Scientist: The target is the Smr domain of endonuclease MutS2 from Clostridium botulinum: VDLRGMDAEEAIYTVDKYLDEAYLGGLGEVTIVHGKGTGVLRKTIMDMLKGHSHVKRHRLGEYGEGGTGVTVVELK

The starting nanobody, numbered sequentially along its chain, is: EVQLVESGGGLVQPGRSLTLSCAASGFIFINYVAGWYRQAPGKQRELVAAIAGGMMAYADSVKGRFTISRDNAKNSIYLQMNSLRPEDTALYYCAAGLRLGRPDYWGQGTQVTVSS

Predicted complex (target, then binder):
């Protein structure tokens, strides 16, 4: 499912579900492509990650990772 | 009939790169959680990378070196494997399901051997 074009509530649910499944699956890193756009989706995802129980760290993408249209999440 | 067909495996030297491909028929990758698993001799099969929508996840052992991607027009997924190491030697499987880590469909596997 493409996150772009989702409202904020739908995006939070989708990302949260994927993070839970990735954590339970033993994966250590998740890359989320959300785009730059107006920044609303990016901010929504960043805010949601701050409070997420399975997230150790998060950062915007570096050059070569997709830049500020991507968030890289390290899982606990 | 669902089919997943892997390709791109081979013998390469350490430090080199390979790209694995997996083409699907009978279903559309965009509607599933798709991924790459690997199984080395004497070890359990492990999930290496998964993709769903705009989200990609990786095992710690390959992060920074492997990249999963999807081409919706070709109904295919790929695994770009850079900086290959001997411990990456394994039979690599393409897989897909509705939940991450719980595939319903598997390919036949493609062998990747990293050796001097």

Colleague: Every structure and effect here comes from computed predictions, not measurements.

Scientist: Binder A52 packs against target Y18, M55 against T14, V15, Y18 and I32, M56 against T31 and V33, and A57 against Y18 and L27. Do A52V, M55I, M56L and A57M together weaken binding?

Colleague: Yes, predicted binding is weaker, so the start remains the baseline. No reliable pose emerges to show which mutation is responsible.

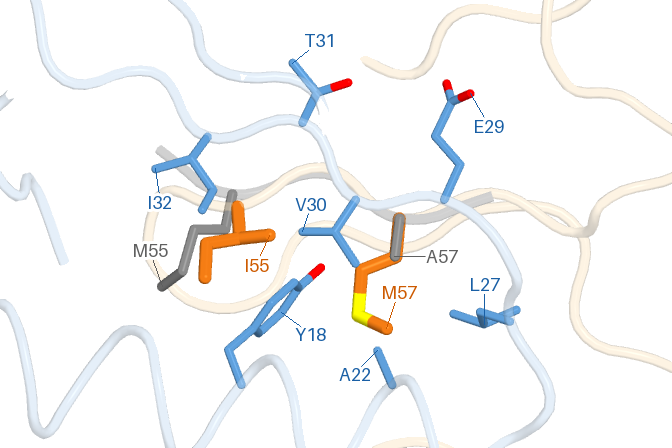
M55I and A57M overlaid on the earlier pose near target Y18, L27 and V30, with old side chains gray, new ones orange and target residues blue. Each close-up shows one of several predicted models, with close polar atoms joined by dashes; some don't hold up in repeat predictions, and the text doesn't count them.

Scientist: Binder N31 and G101 make no steady target contact. After N31D and G101L, is binding more or less avid?

Colleague: More avid, the predictions suggest, and both are kept. L101, in CDR3, rests against target helix residues E21 and L24. D31 still lacks steady contact, so the added packing is a plausible cause, though not isolated.

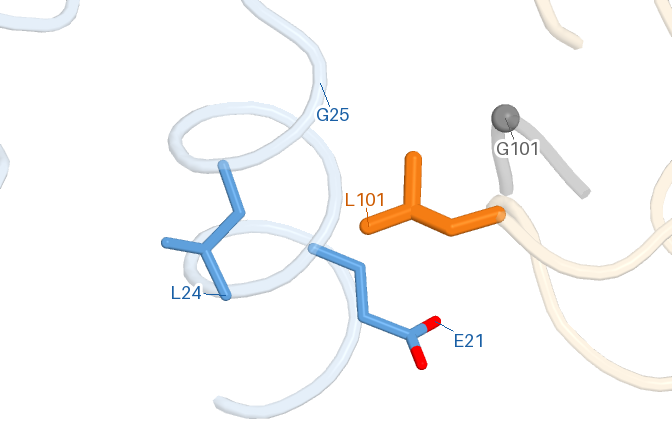
G101L beside target E21, L24 and G25.

Scientist: Binder A52 touches target Y18, while M55 touches V15, Y18 and I32. Is A52V with M55I a downgrade?

Colleague: Yes, a predicted downgrade, so it is dropped. V52 adds target V1, but I55 keeps only Y18, which loses contacts with binder A50, A57 and L100. The branched side chains may fit poorly around that tyrosine in this setting.

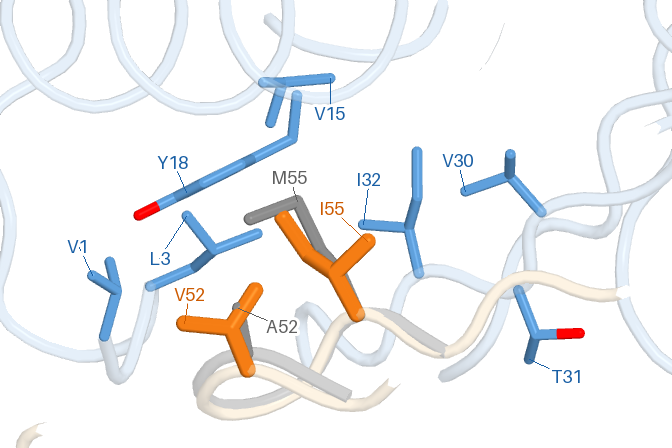
A52V and M55I near target V1, V15, Y18 and I32.

Scientist: Binder M56 packs against target T31, and R99 forms a salt bridge with E21 while lying near the like-charged K17. What should M56L with R99G do to engagement?

Colleague: Probably weaken it, so the baseline stays. L56 keeps its backbone hydrogen bond to target T31 but not the packing, and G99 forfeits the salt bridge. Binder A50 and M55 also lose hydrogen bonds to target Y18. Either mutation could contribute.

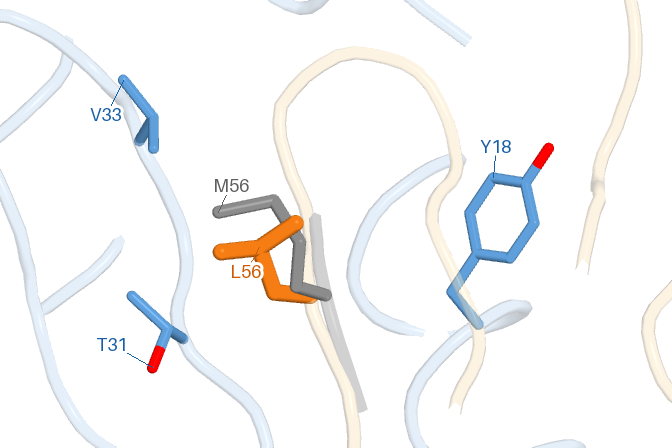
M56L near target Y18, T31 and V33.

Scientist: Binder R99 pairs with target E21, and L101 lies against E21 and L24. Does R99K with L101D make a weaker binder?

Colleague: Yes, weaker in the predictions, and neither is kept. Both new residues only graze the target. The salt bridge and leucine packing disappear, and aspartate may repel target E21.

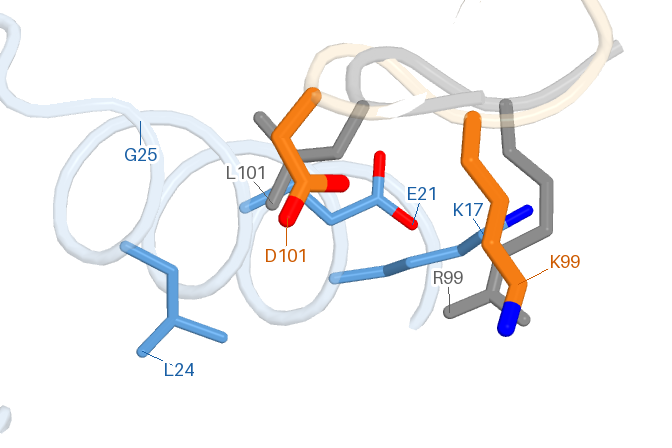
R99K and L101D near target K17, E21 and L24.

Scientist: Binder G54 shares a backbone hydrogen bond with target V33, and L101 contacts E21 and L24. Is binding tighter or looser after G54V and L101N?

Colleague: Far looser, as modelled, so the variant is discarded. Its pose is uncertain. Valine might strain a backbone suited to glycine, and asparagine removes hydrophobic surface, but both explanations are conjecture.

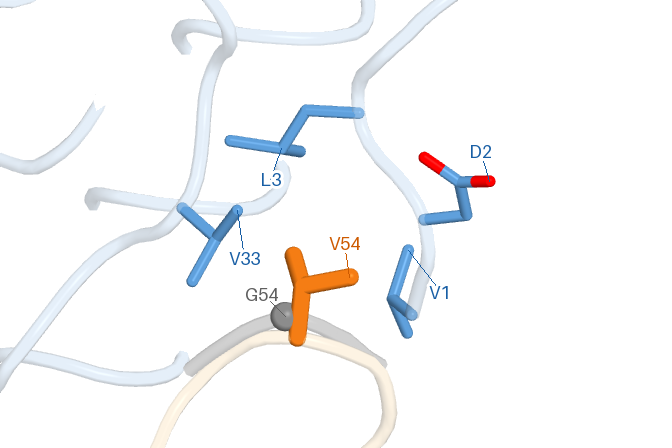
G54V near target V1, D2, L3 and V33.

Scientist: Binder M55 contacts target V15, Y18 and I32. Should M55I alone count as a downgrade?

Colleague: Yes, a computed downgrade, so methionine stays. I55 reaches target L3, T14, V15 and Y18, but loses I32 and its backbone hydrogen bond to Y18. Binder L100 and L101 also lose some helix contacts, suggesting that the change disturbs CDR3.

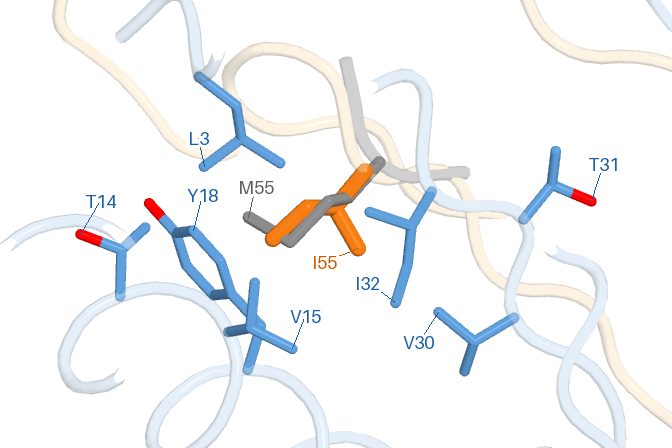
M55I among target L3, T14, V15, Y18 and I32.

Scientist: Binder Y58, in CDR2, forms backbone hydrogen bonds with target G28 and E29. Predict the consequence of Y58L.

Colleague: Probably stronger engagement, and L58 joins the baseline. The same backbone bonds persist, so the contacts do not explain the gain.

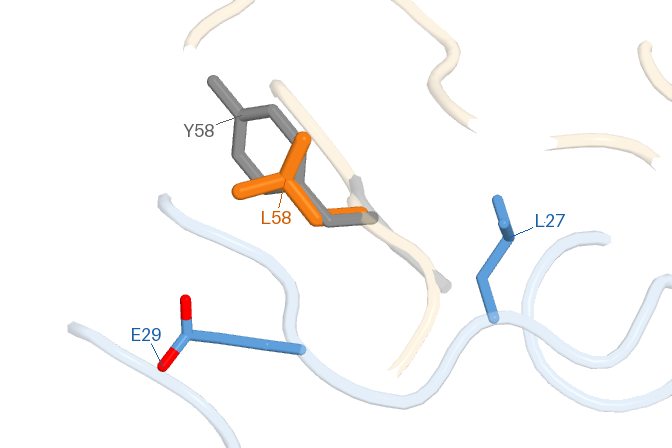
Y58L beside target L27 and E29.

Scientist: Binder I30 bonds to target V1's backbone and L58 to G28 and E29; A59 skims G26 through G28, and L101 contacts E21 and L24. Do I30L, L58Y, A59G and L101N weaken binding?

Colleague: Yes, predicted binding is much weaker, and all are dropped. L30 loses its bond, Y58 keeps its bonds, G59 remains marginal, and N101 merely brushes target G25. Undoing Y58L and losing the helix packing probably both contribute.

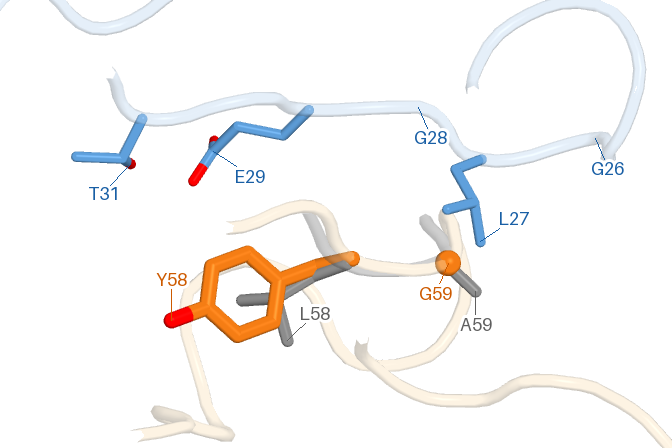
L58Y and A59G near target G26, L27, G28 and E29.

Scientist: Binder L58 bonds to target G28 and E29, and L100 nestles against Y18, E21 and A22. After L58K and L100W, is binding more or less avid?

Colleague: Much less avid, by prediction, so both leucines stay. Tryptophan may be too bulky against the helix, but there is no dependable pose, and the lysine could also matter.

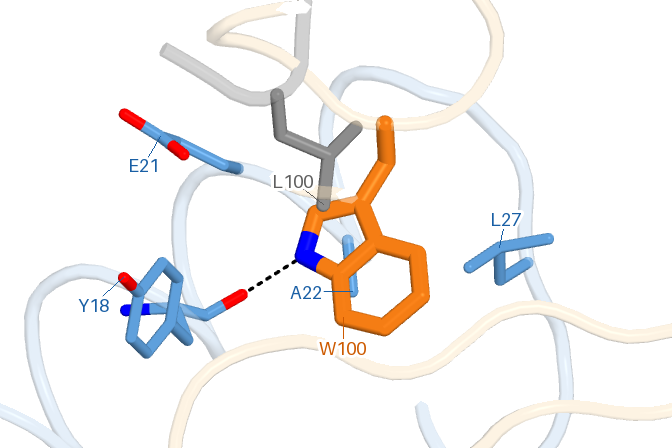
L100W near target Y18, E21, A22 and L27.

Scientist: Binder M56 both packs against target T31 and bonds to its backbone. Is M56L alone a step down?

Colleague: Yes, a large predicted step down, and it is rejected. L56 retains both contacts, yet the backbones of binder A50, M55 and A57 lose hydrogen bonds to target Y18. The cost seems to arise indirectly, through neighboring residues.

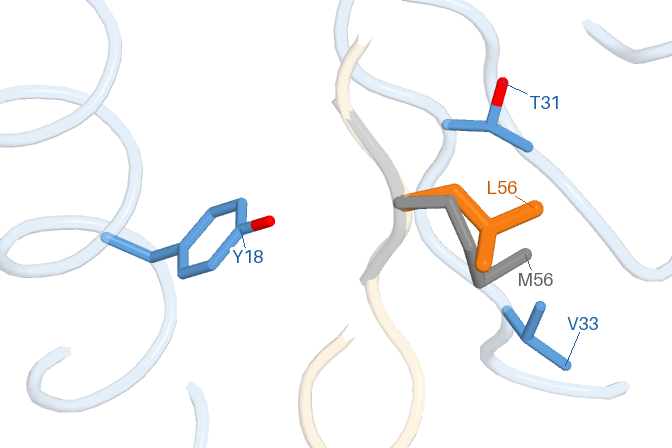
M56L with target Y18, T31 and V33.

Scientist: Binder G53 grazes target V1, M55 contacts V15, Y18 and I32, M56 contacts T31, and A57 contacts Y18, L27 and V30. What do you expect from G53K, M55I, M56L and A57M?

Colleague: Probably stronger engagement, and all four enter the baseline. K53 reaches target M6, I55 lies against T14, V15 and Y18, L56 holds T31, and M57 adds A22. Some hydrogen bonds and binder R99's salt bridge are lost. M55I and M56L each hurt alone, so the new packing may compensate, or these residues may fit only as a set.

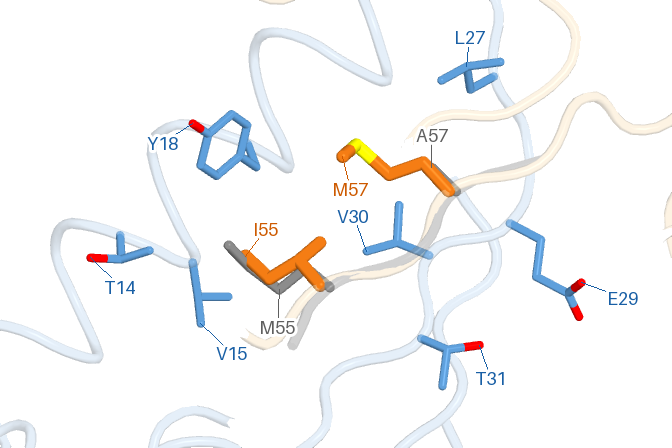
M55I and A57M near target T14, V15, Y18, L27 and V30.

Scientist: Binder A52 touches target Y18, and L98 only skims K17 and Y18. Does A52V with L98E weaken binding?

Colleague: No, predicted binding strengthens, and both are kept. V52 still meets target Y18, E98 remains peripheral, and binder K53 gains a backbone bond to target L3. Glutamate may complement target K17's charge, or valine may suit the remodelled CDR2. The baseline now includes every mutation from the first variant, so context appears to matter.

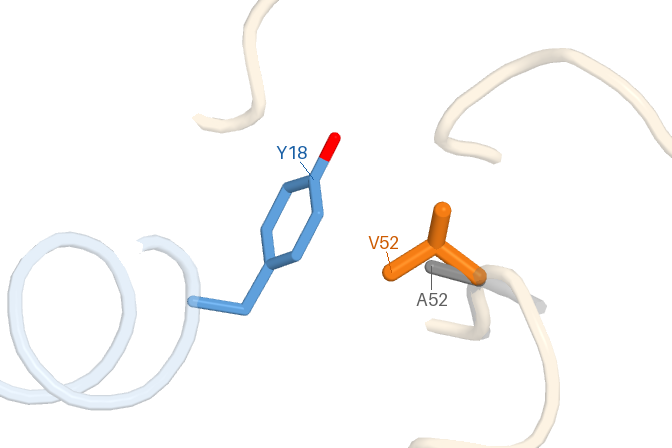
A52V beside target Y18.

Scientist: Binder G54 bonds to target V33's backbone, and I55 contacts L3, T14, V15 and Y18. Is binding tighter or looser after G54N and I55A?

Colleague: Far looser in the predictions, with no trustworthy pose, so the baseline holds. Alanine probably underfills the hydrophobic patch, and replacing glycine may distort the loop.

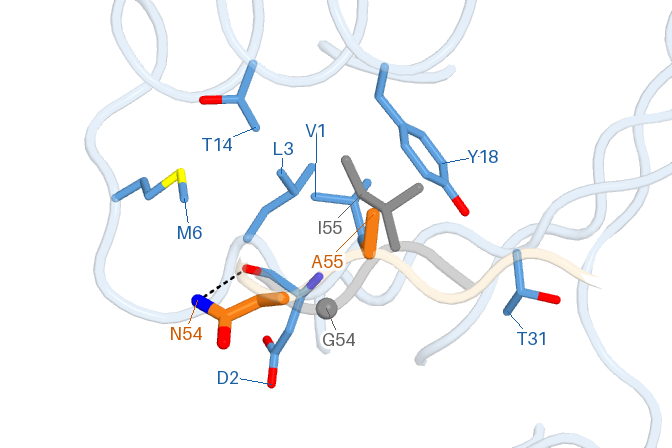
G54N and I55A near target V1, L3, T14 and Y18.

Scientist: Binder K53 contacts target L3 and M6, E98 skims K17 and Y18, L100 holds E21, and L101 touches L24. Is combining K53R, E98P, L100V and L101E a downgrade?

Colleague: Yes, a severe computed downgrade, and none is kept. No clear pose explains it, though proline could constrain CDR3 and glutamate at 101 could repel target E21.

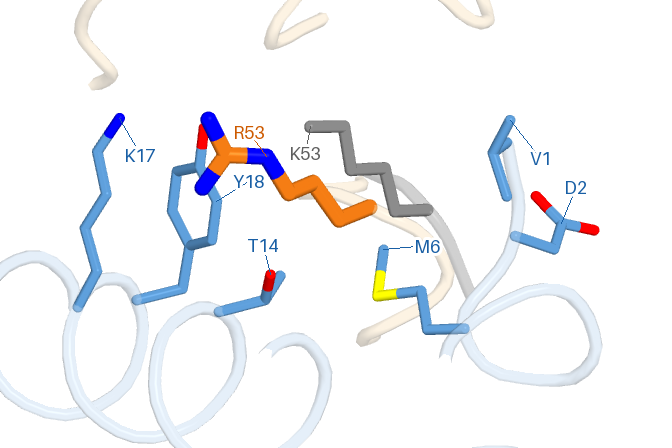
K53R overlaid on the earlier pose near target V1, D2, M6 and T14.

Scientist: Binder M57 sits against target A22, L27 and V30, while L100 packs and hydrogen-bonds with E21. Predict the effect of M57F with L100H.

Colleague: Probably much weaker engagement, so both are dropped. The pose is unresolved; rigid rings may fit poorly where aliphatic side chains sat.

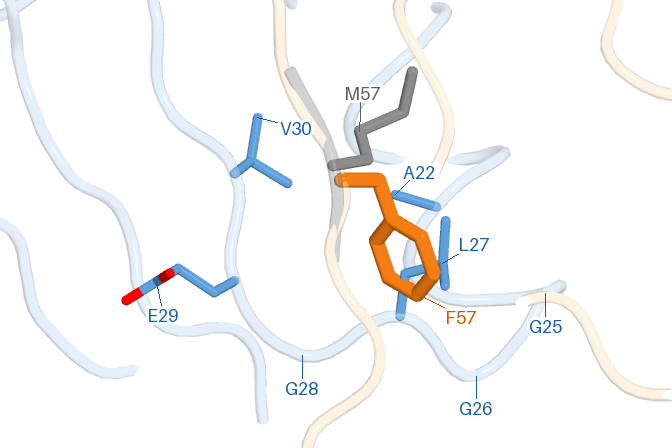
M57F overlaid on the earlier pose near target A22, L27 and V30.

Scientist: Binder I55 spans target L3, T14, V15 and Y18. Does I55V make a weaker binder?

Colleague: Yes, far weaker as modelled, so isoleucine stays. Valine retains only target V15, and binder K53 loses its backbone bond to target L3. Despite new contacts elsewhere, a side chain one carbon smaller apparently cannot fill this patch.

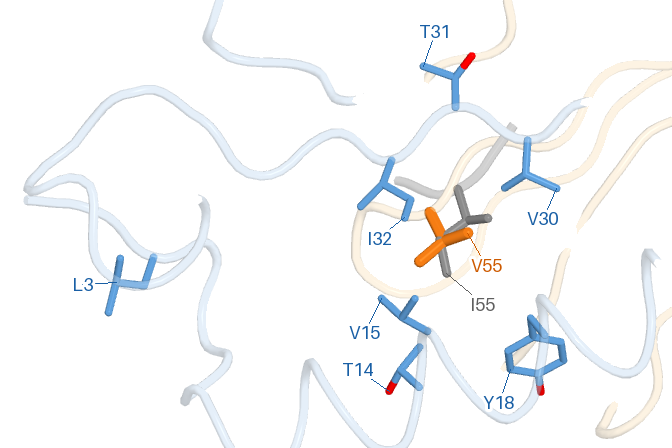
I55V among target L3, T14, V15 and Y18.

Scientist: Binder L101 leans on target L24. After L101H, is binding more or less avid?

Colleague: Much less avid, the predictions indicate, and leucine stays. No convincing pose emerges, but the more polar histidine is probably a poor partner for target L24, consistent with the variants carrying aspartate, asparagine or glutamate here.

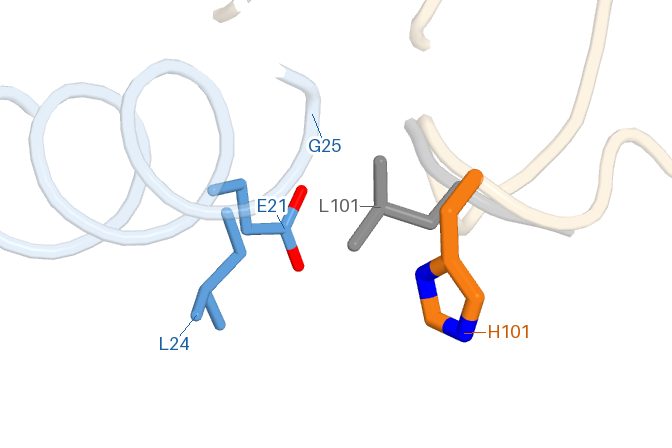
L101H overlaid on the earlier pose near target E21, L24 and G25.

Scientist: Which design is best overall?

Colleague: The one carrying N31D, A52V, G53K, M55I, M56L, A57M, Y58L, L98E and G101L. Its interface is confidently modelled, and its predicted binding is far better than the start's: EVQLVESGGGLVQPGRSLTLSCAASGFIFIDYVAGWYRQAPGKQRELVAAIVKGILMLADSVKGRFTISRDNAKNSIYLQMNSLRPEDTALYYCAAGERLLRPDYWGQGTQVTVSS

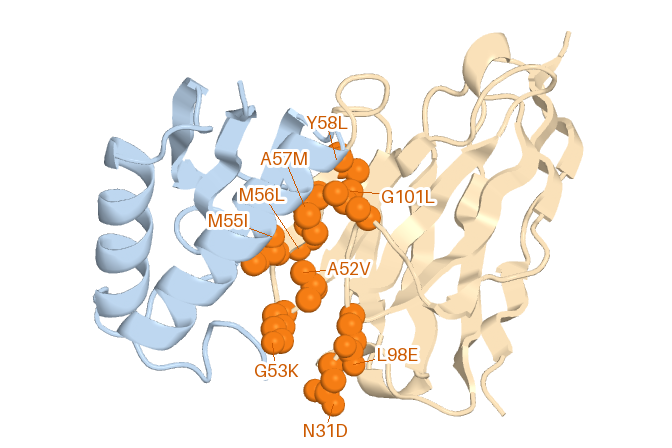
The final complex, with the target pale blue, the binder pale orange and side chains that differ from the start as orange spheres.

Scientist: What does this target want from a binder?

Colleague: The predictions favor a CDR2 that pairs backbone to backbone with the target: binder K53 with target L3, G54 with V33, L56 with T31, and L58 with G28 and E29. Hydrophobic side chains fill in alongside, with binder V52 on target Y18, I55 across L3, T14, V15 and Y18, and M57 against A22, L27 and V30. In CDR3, they favor leucines at 100 and 101 against target E21 and L24. From the binder framework, L47 and K63 touch target L27 and E29, and R70 forms a salt bridge with target D2.

They disfavor shrinking binder position 55 or making 101 polar. Replacing G54 or putting rings at 57 or 100 also looks risky, though those changes appear only in combinations. CDR2 is best judged as a unit, since mutations that lower predicted binding alone can belong to a set that raises it.